Interviewer: The target is a type II toxin-antitoxin system VapC family toxin from Verrucomicrobiaceae: MSVCADTGFIVKLYLKEANSPQALALLASLSPPIFVTTWHVLEVSNAIQRAVFVGGITPAQASQLLSIFDSDLRNGVFNLVEIDHDAVLELARRLTLNHTPVIGTRSLDVLHVASAIELEATDFVSFDQRQRDAAKAEGLNILP

The starting nanobody, numbered sequentially, is: EVQLVESGGGLVQAGGSLRLSCVASGITNVFNAAAWYRQPPGNERDWVATIVEDETFYADSVKGRFTVSRDNAKNTLYLQMNSLEPEDTATYYCWDFKNRIWGQGTLVTVSS

Designer: All structures and binding changes here are computed predictions, not laboratory measurements.

Interviewer: What does E53Y+R100K do to the nanobody?

Designer: Predicted affinity falls sharply. At the start, E53 in CDR2 forms a salt bridge with target K16, and R100 in CDR3 forms one with target D72. Tyrosine removes the first charge, while lysine keeps the second but lacks arginine's reach and forked tip. The mutant has no reliable pose, and either mutation could be responsible.

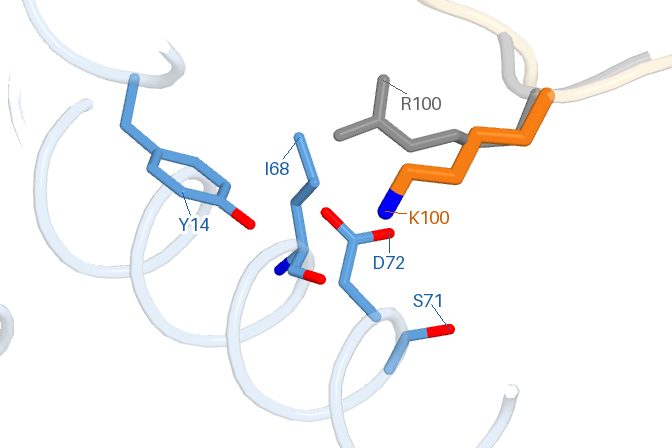
R100K is overlaid on the earlier pose, with the old side chain gray, the new one orange, and target Y14, I68, S71 and D72 blue. In every panel, a dashed line is a polar contact in that particular model; the discussion ignores those that don't recur across predictions.

Interviewer: And T50S+F57T, both in CDR2?

Designer: That is predicted to be strongly deleterious. T50 rests against target A25, and F57 covers P21, Q22 and A25 on the same helix. Both replacements are smaller, so lost nonpolar packing may be why the mutant cannot be placed with confidence.

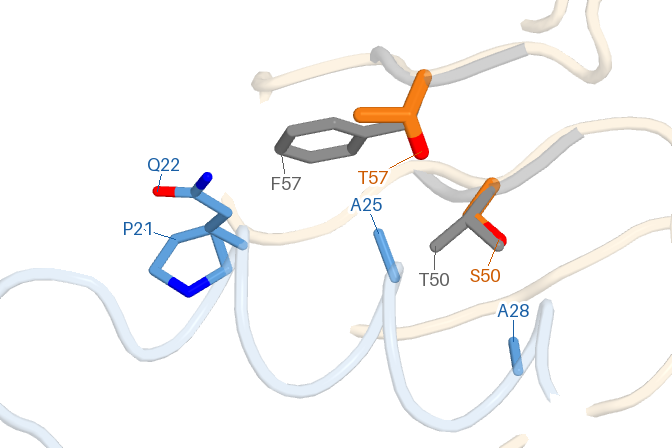
T50S+F57T is superimposed on the earlier pose beside target P21, Q22, A25 and A28.

Interviewer: What about N32Y, in CDR1?

Designer: Predicted binding is improved, and this becomes the running best. N32 has no consistent partner, whereas the longer tyrosine just grazes target K16. So light a contact explains the gain only weakly.

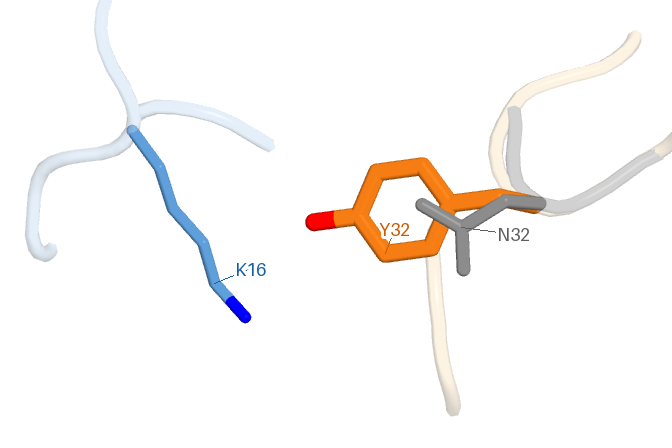
N32Y is shown with target K16.

Interviewer: How does R100F fare?

Designer: It is expected to be a much weaker binder, with no dependable pose. Phenylalanine cannot make arginine's salt bridge to target D72. As the mutation comes alone, it suggests that this charge pair matters.

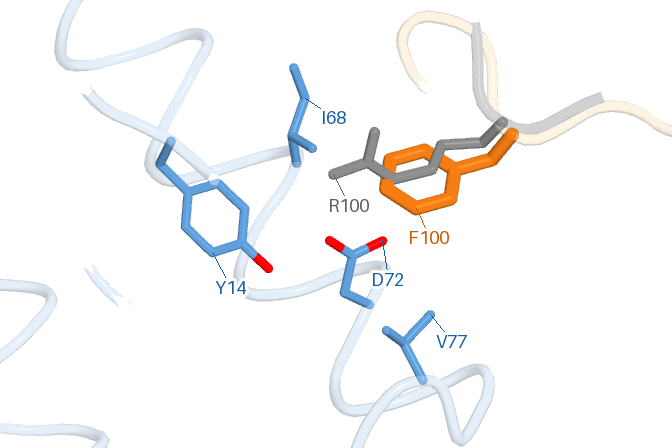
R100F is laid onto the earlier pose near target Y14, I68, D72 and V77.

Interviewer: What happens with V52L, in CDR2?

Designer: Predicted binding is greatly reduced. V52 nestles against target P21 and L24, and the mutant finds no convincing arrangement. Leucine is also hydrophobic, but it is longer and branches farther from the backbone, so shape probably counts here.

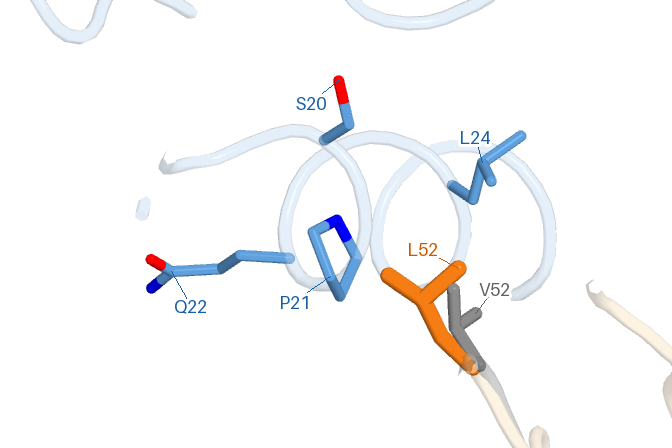
V52L is overlaid on the earlier pose by target S20, P21, Q22 and L24.

Interviewer: And V52I+E55D?

Designer: The pair is computed to be highly unfavorable, and its pose is uncertain. Isoleucine adds a carbon where valine meets target P21 and L24, while aspartate shortens a CDR2 side chain that leans on P21. Either could disturb the fit around that proline.

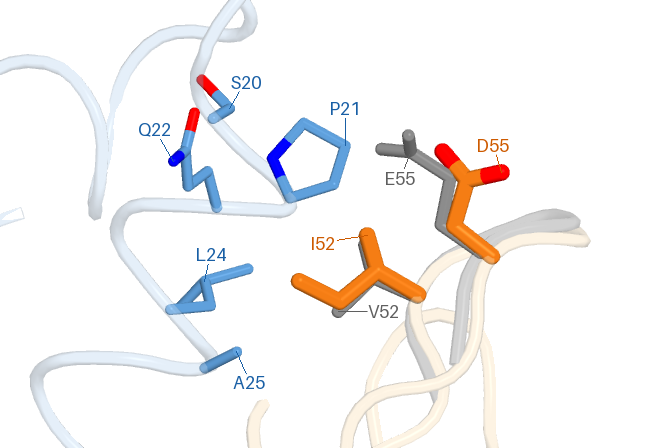
V52I+E55D is set onto the earlier pose with target P21, Q22, L24 and A25.

Interviewer: What comes of Y32F+F97V?

Designer: Predicted affinity drops steeply, leaving no trustworthy pose. F97 in CDR3 lies against target L24 and A28, which valine may be too short to cover. Y32 also loses its hydroxyl near target K16, and the two effects cannot be separated.

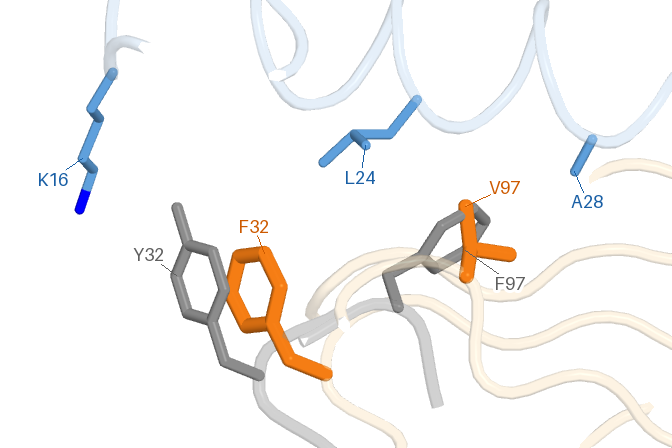
Y32F+F97V appears with target K16, L24 and A28.

Interviewer: How about E55V+F97W?

Designer: This is predicted to be beneficial, and both mutations join N32Y in the running best. V55 keeps glutamate's contact with target P21, without the charge. Where F97 meets target L24 and A28, W97 meets L24, L27 and the loop residue V77. The larger ring plausibly covers this hydrophobic patch better, though V55 may share the credit.

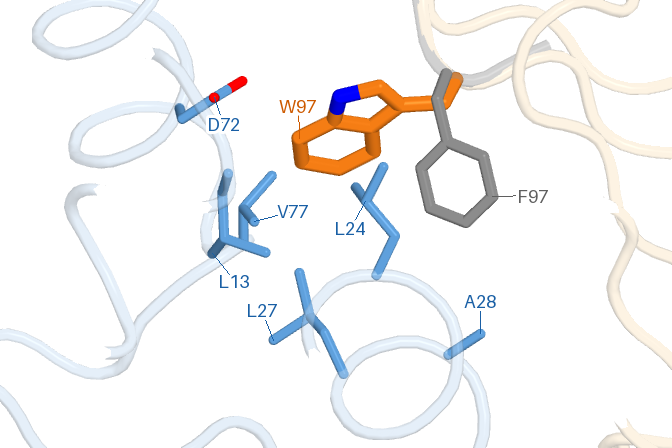
F97W is shown among target L13, L24, L27, A28, D72 and V77.

Interviewer: What does A33R, in CDR1, do?

Designer: It is predicted to be severely deleterious. A33 only brushes target L24, and with arginine the complex has no well-defined pose. A long, charged side chain probably fits poorly beside that leucine.

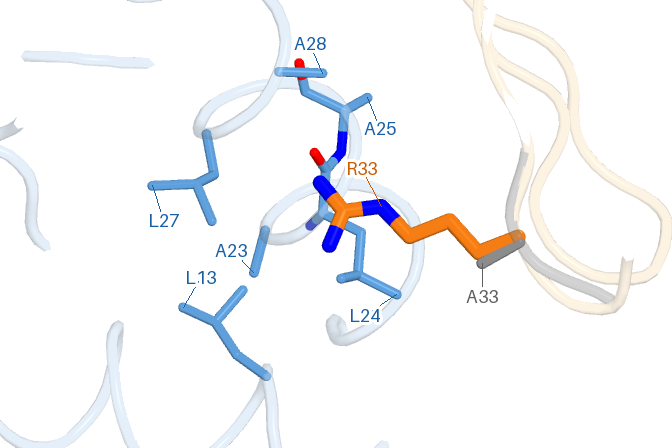
A33R is superimposed on the earlier pose near target L13, L24, L27 and A28.

Interviewer: And V52K?

Designer: Predicted affinity falls a long way, and the placement becomes unreliable. Lysine brings length and charge to the spot where compact valine touches target P21 and L24. As with leucine, the site seems to have little room to spare.

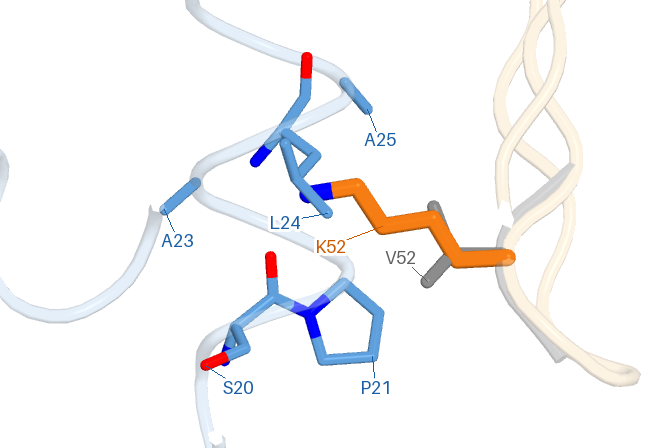
V52K is laid onto the earlier pose beside target S20, P21, L24 and A25.

Interviewer: Where does Y32F+A33T land?

Designer: It is expected to be a far weaker binder. T33 presses against target L24 more fully than alanine does, while F32 loses the faint touch on target K16. These small contact changes do not explain so large a loss.

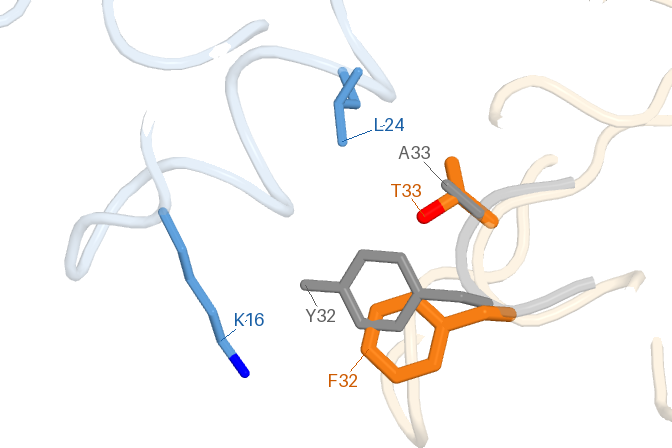
Y32F+A33T is drawn with target K16 and L24.

Interviewer: What about V55F+R100I?

Designer: That is computed to be very unfavorable, with no credible pose. Isoleucine cannot pair with target D72, which echoes R100F. Replacing valine with a ring next to target P21 may add a cost of its own.

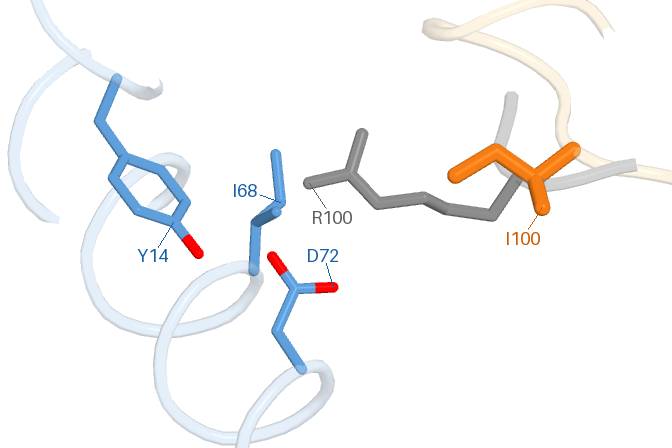
R100I is overlaid on the earlier pose with target Y14, I68 and D72.

Interviewer: How does A33Q+F57Y turn out?

Designer: Predicted binding is much reduced, and the pose is doubtful. Glutamine puts polar bulk where alanine skims target L24, and tyrosine adds a hydroxyl to the ring covering target P21, Q22 and A25. Crowding at binder position 33 would fit the arginine and threonine mutants too, but F57Y is not tested alone.

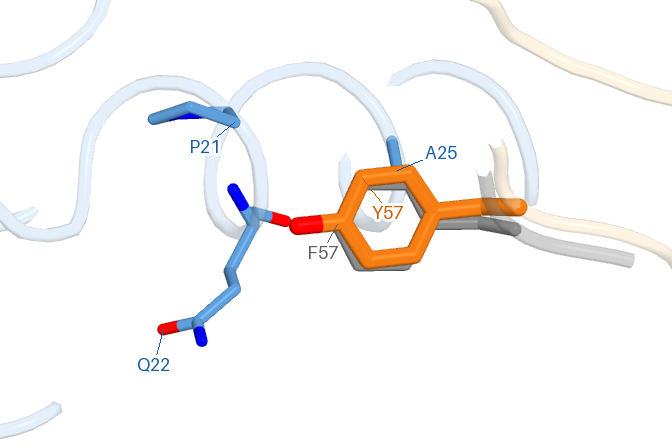
F57Y is shown beside target P21, Q22 and A25.

Interviewer: And E53D+N99H?

Designer: Predicted affinity rises, so the running best takes on both mutations. The shorter D53 loses the salt bridge to target K16, and position 99 in CDR3 has no lasting target contact before or after. The contacts do not account for this gain.

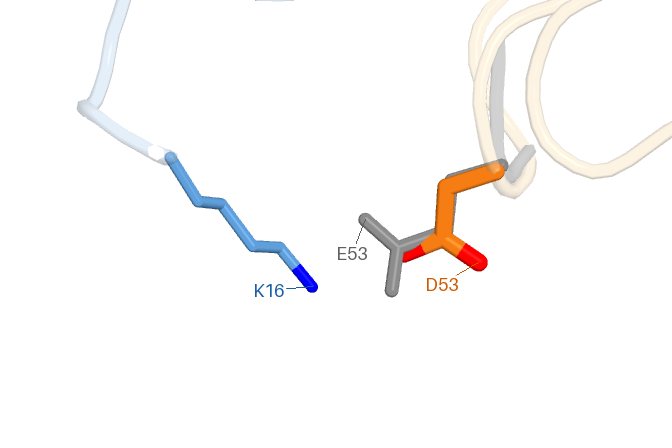
E53D appears with target K16.

Interviewer: What is the result for D53F+F57L?

Designer: It is predicted to be strongly deleterious, and no clear pose emerges. D53 has no regular contact to lose, but phenylalanine removes a negative charge from the neighborhood of target K16. Leucine gives up the flat ring lying over target P21, Q22 and A25. Both may contribute.

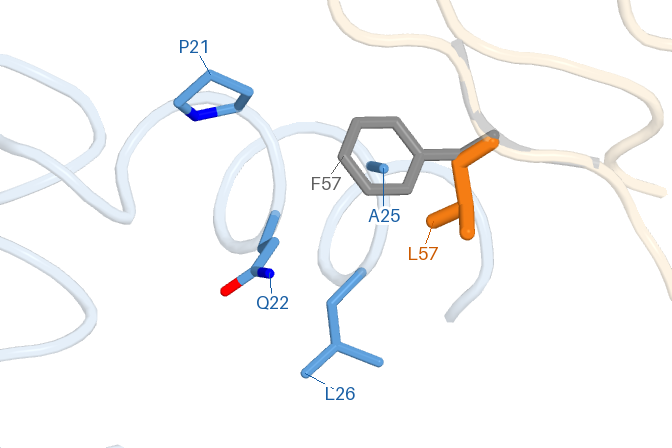
F57L is set onto the earlier pose near target P21, Q22, A25 and L26.

Interviewer: And V52I+F57L?

Designer: Predicted binding is reduced, and the nanobody sits differently. I52 leaves target P21 and L24 and only grazes L27 and V77. L57 meets target L24, A25 and A28 instead of P21, Q22 and A25. The original valine and phenylalanine, which stay in the running best, may help hold CDR2 at the P21 end of the helix.

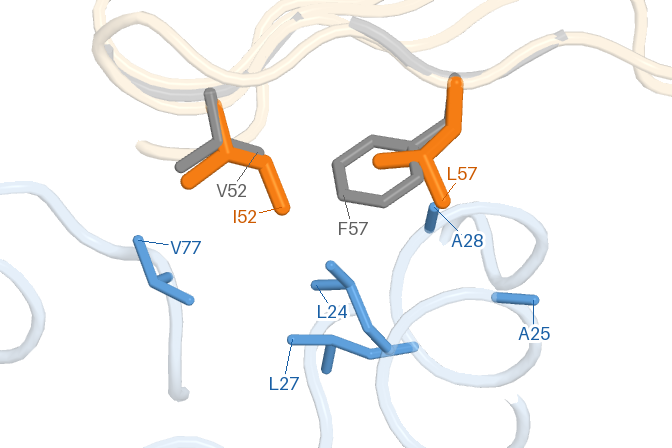
V52I+F57L is shown with the old binder laid onto the new pose, beside target L24, A25, L27, A28 and V77.

Interviewer: What does V52A+R100L give?

Designer: It is expected to be a much weaker binder, and its position on the target is unresolved. Alanine offers less surface to target P21 and L24, and leucine cannot form the bridge to target D72. Since losing R100 could be enough, this says little about alanine itself.

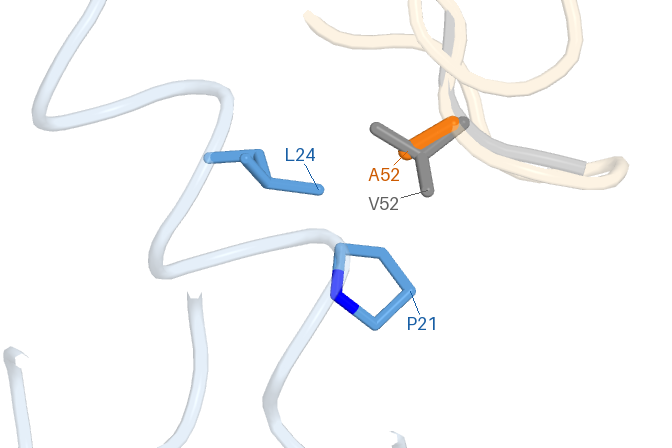
V52A is superimposed on the earlier pose with target P21 and L24.

Interviewer: How about Y32E+K98Q?

Designer: The pair is computed to be favorable and becomes the running best. Y32, which by this stage hydrogen-bonds to target K16, gives way to a glutamate with no stable contact. Position 98 in CDR3 has none either way. However, binder D53 now forms a salt bridge with K16. Both mutations make the nanobody more negative, which might suit that lysine, but neither can be credited alone.

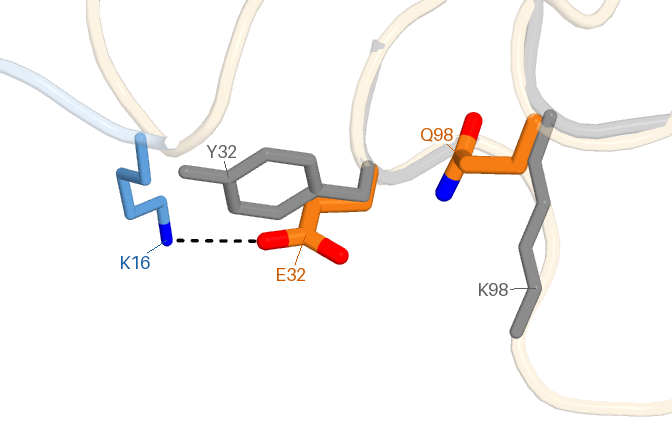
Y32E+K98Q is drawn with target K16.

Interviewer: Which design is best overall?

Designer: That last one, which carries N32E+E53D+E55V+F97W+K98Q+N99H relative to the start. It is expected to be a far stronger binder than the starting nanobody, and its interface is modelled with confidence.

Its sequence is: EVQLVESGGGLVQAGGSLRLSCVASGITNVFEAAAWYRQPPGNERDWVATIVDDVTFYADSVKGRFTVSRDNAKNTLYLQMNSLEPEDTATYYCWDWQHRIWGQGTLVTVSS

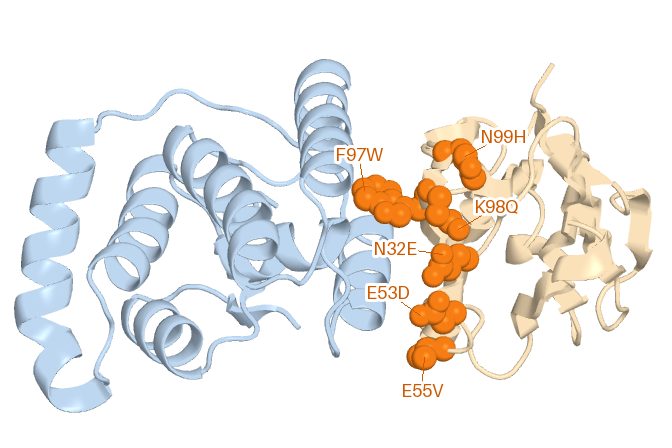
The whole final complex shows the target in pale blue and the binder in pale orange, with side chains that differ from the start as orange spheres.

Interviewer: So what does this target want from a binder?

Designer: The predictions favor closely fitted, mostly nonpolar packing along the target helix from P21 to S29. On the binder, that means a compact V52 against P21 and L24, T50 against A25, and an aromatic F57 over P21, Q22 and A25. A large ring suits position 97, where tryptophan, introduced together with V55, reaches target L24, L27 and V77. In the framework, Y37 hydrogen-bonds to the backbone of target A28 and W47 lies against A28 and S29, though no mutant tests either.

Two charge pairs complete the interface: binder R100 with target D72, and binder D53 with target K16. Every mutant that replaces R100 is predicted to bind far more weakly, although only R100F isolates the position. The K16 bridge looks more flexible, since one favorable mutant loses it, but every running best keeps an acid at position 53.

The predictions argue against replacing R100, enlarging A33 or V52, and, on the evidence of paired mutations only, shrinking the rings at binder positions 57 and 97. Even a swap as conservative as V52L carries a large predicted cost, so shape appears to matter here as well as hydrophobicity.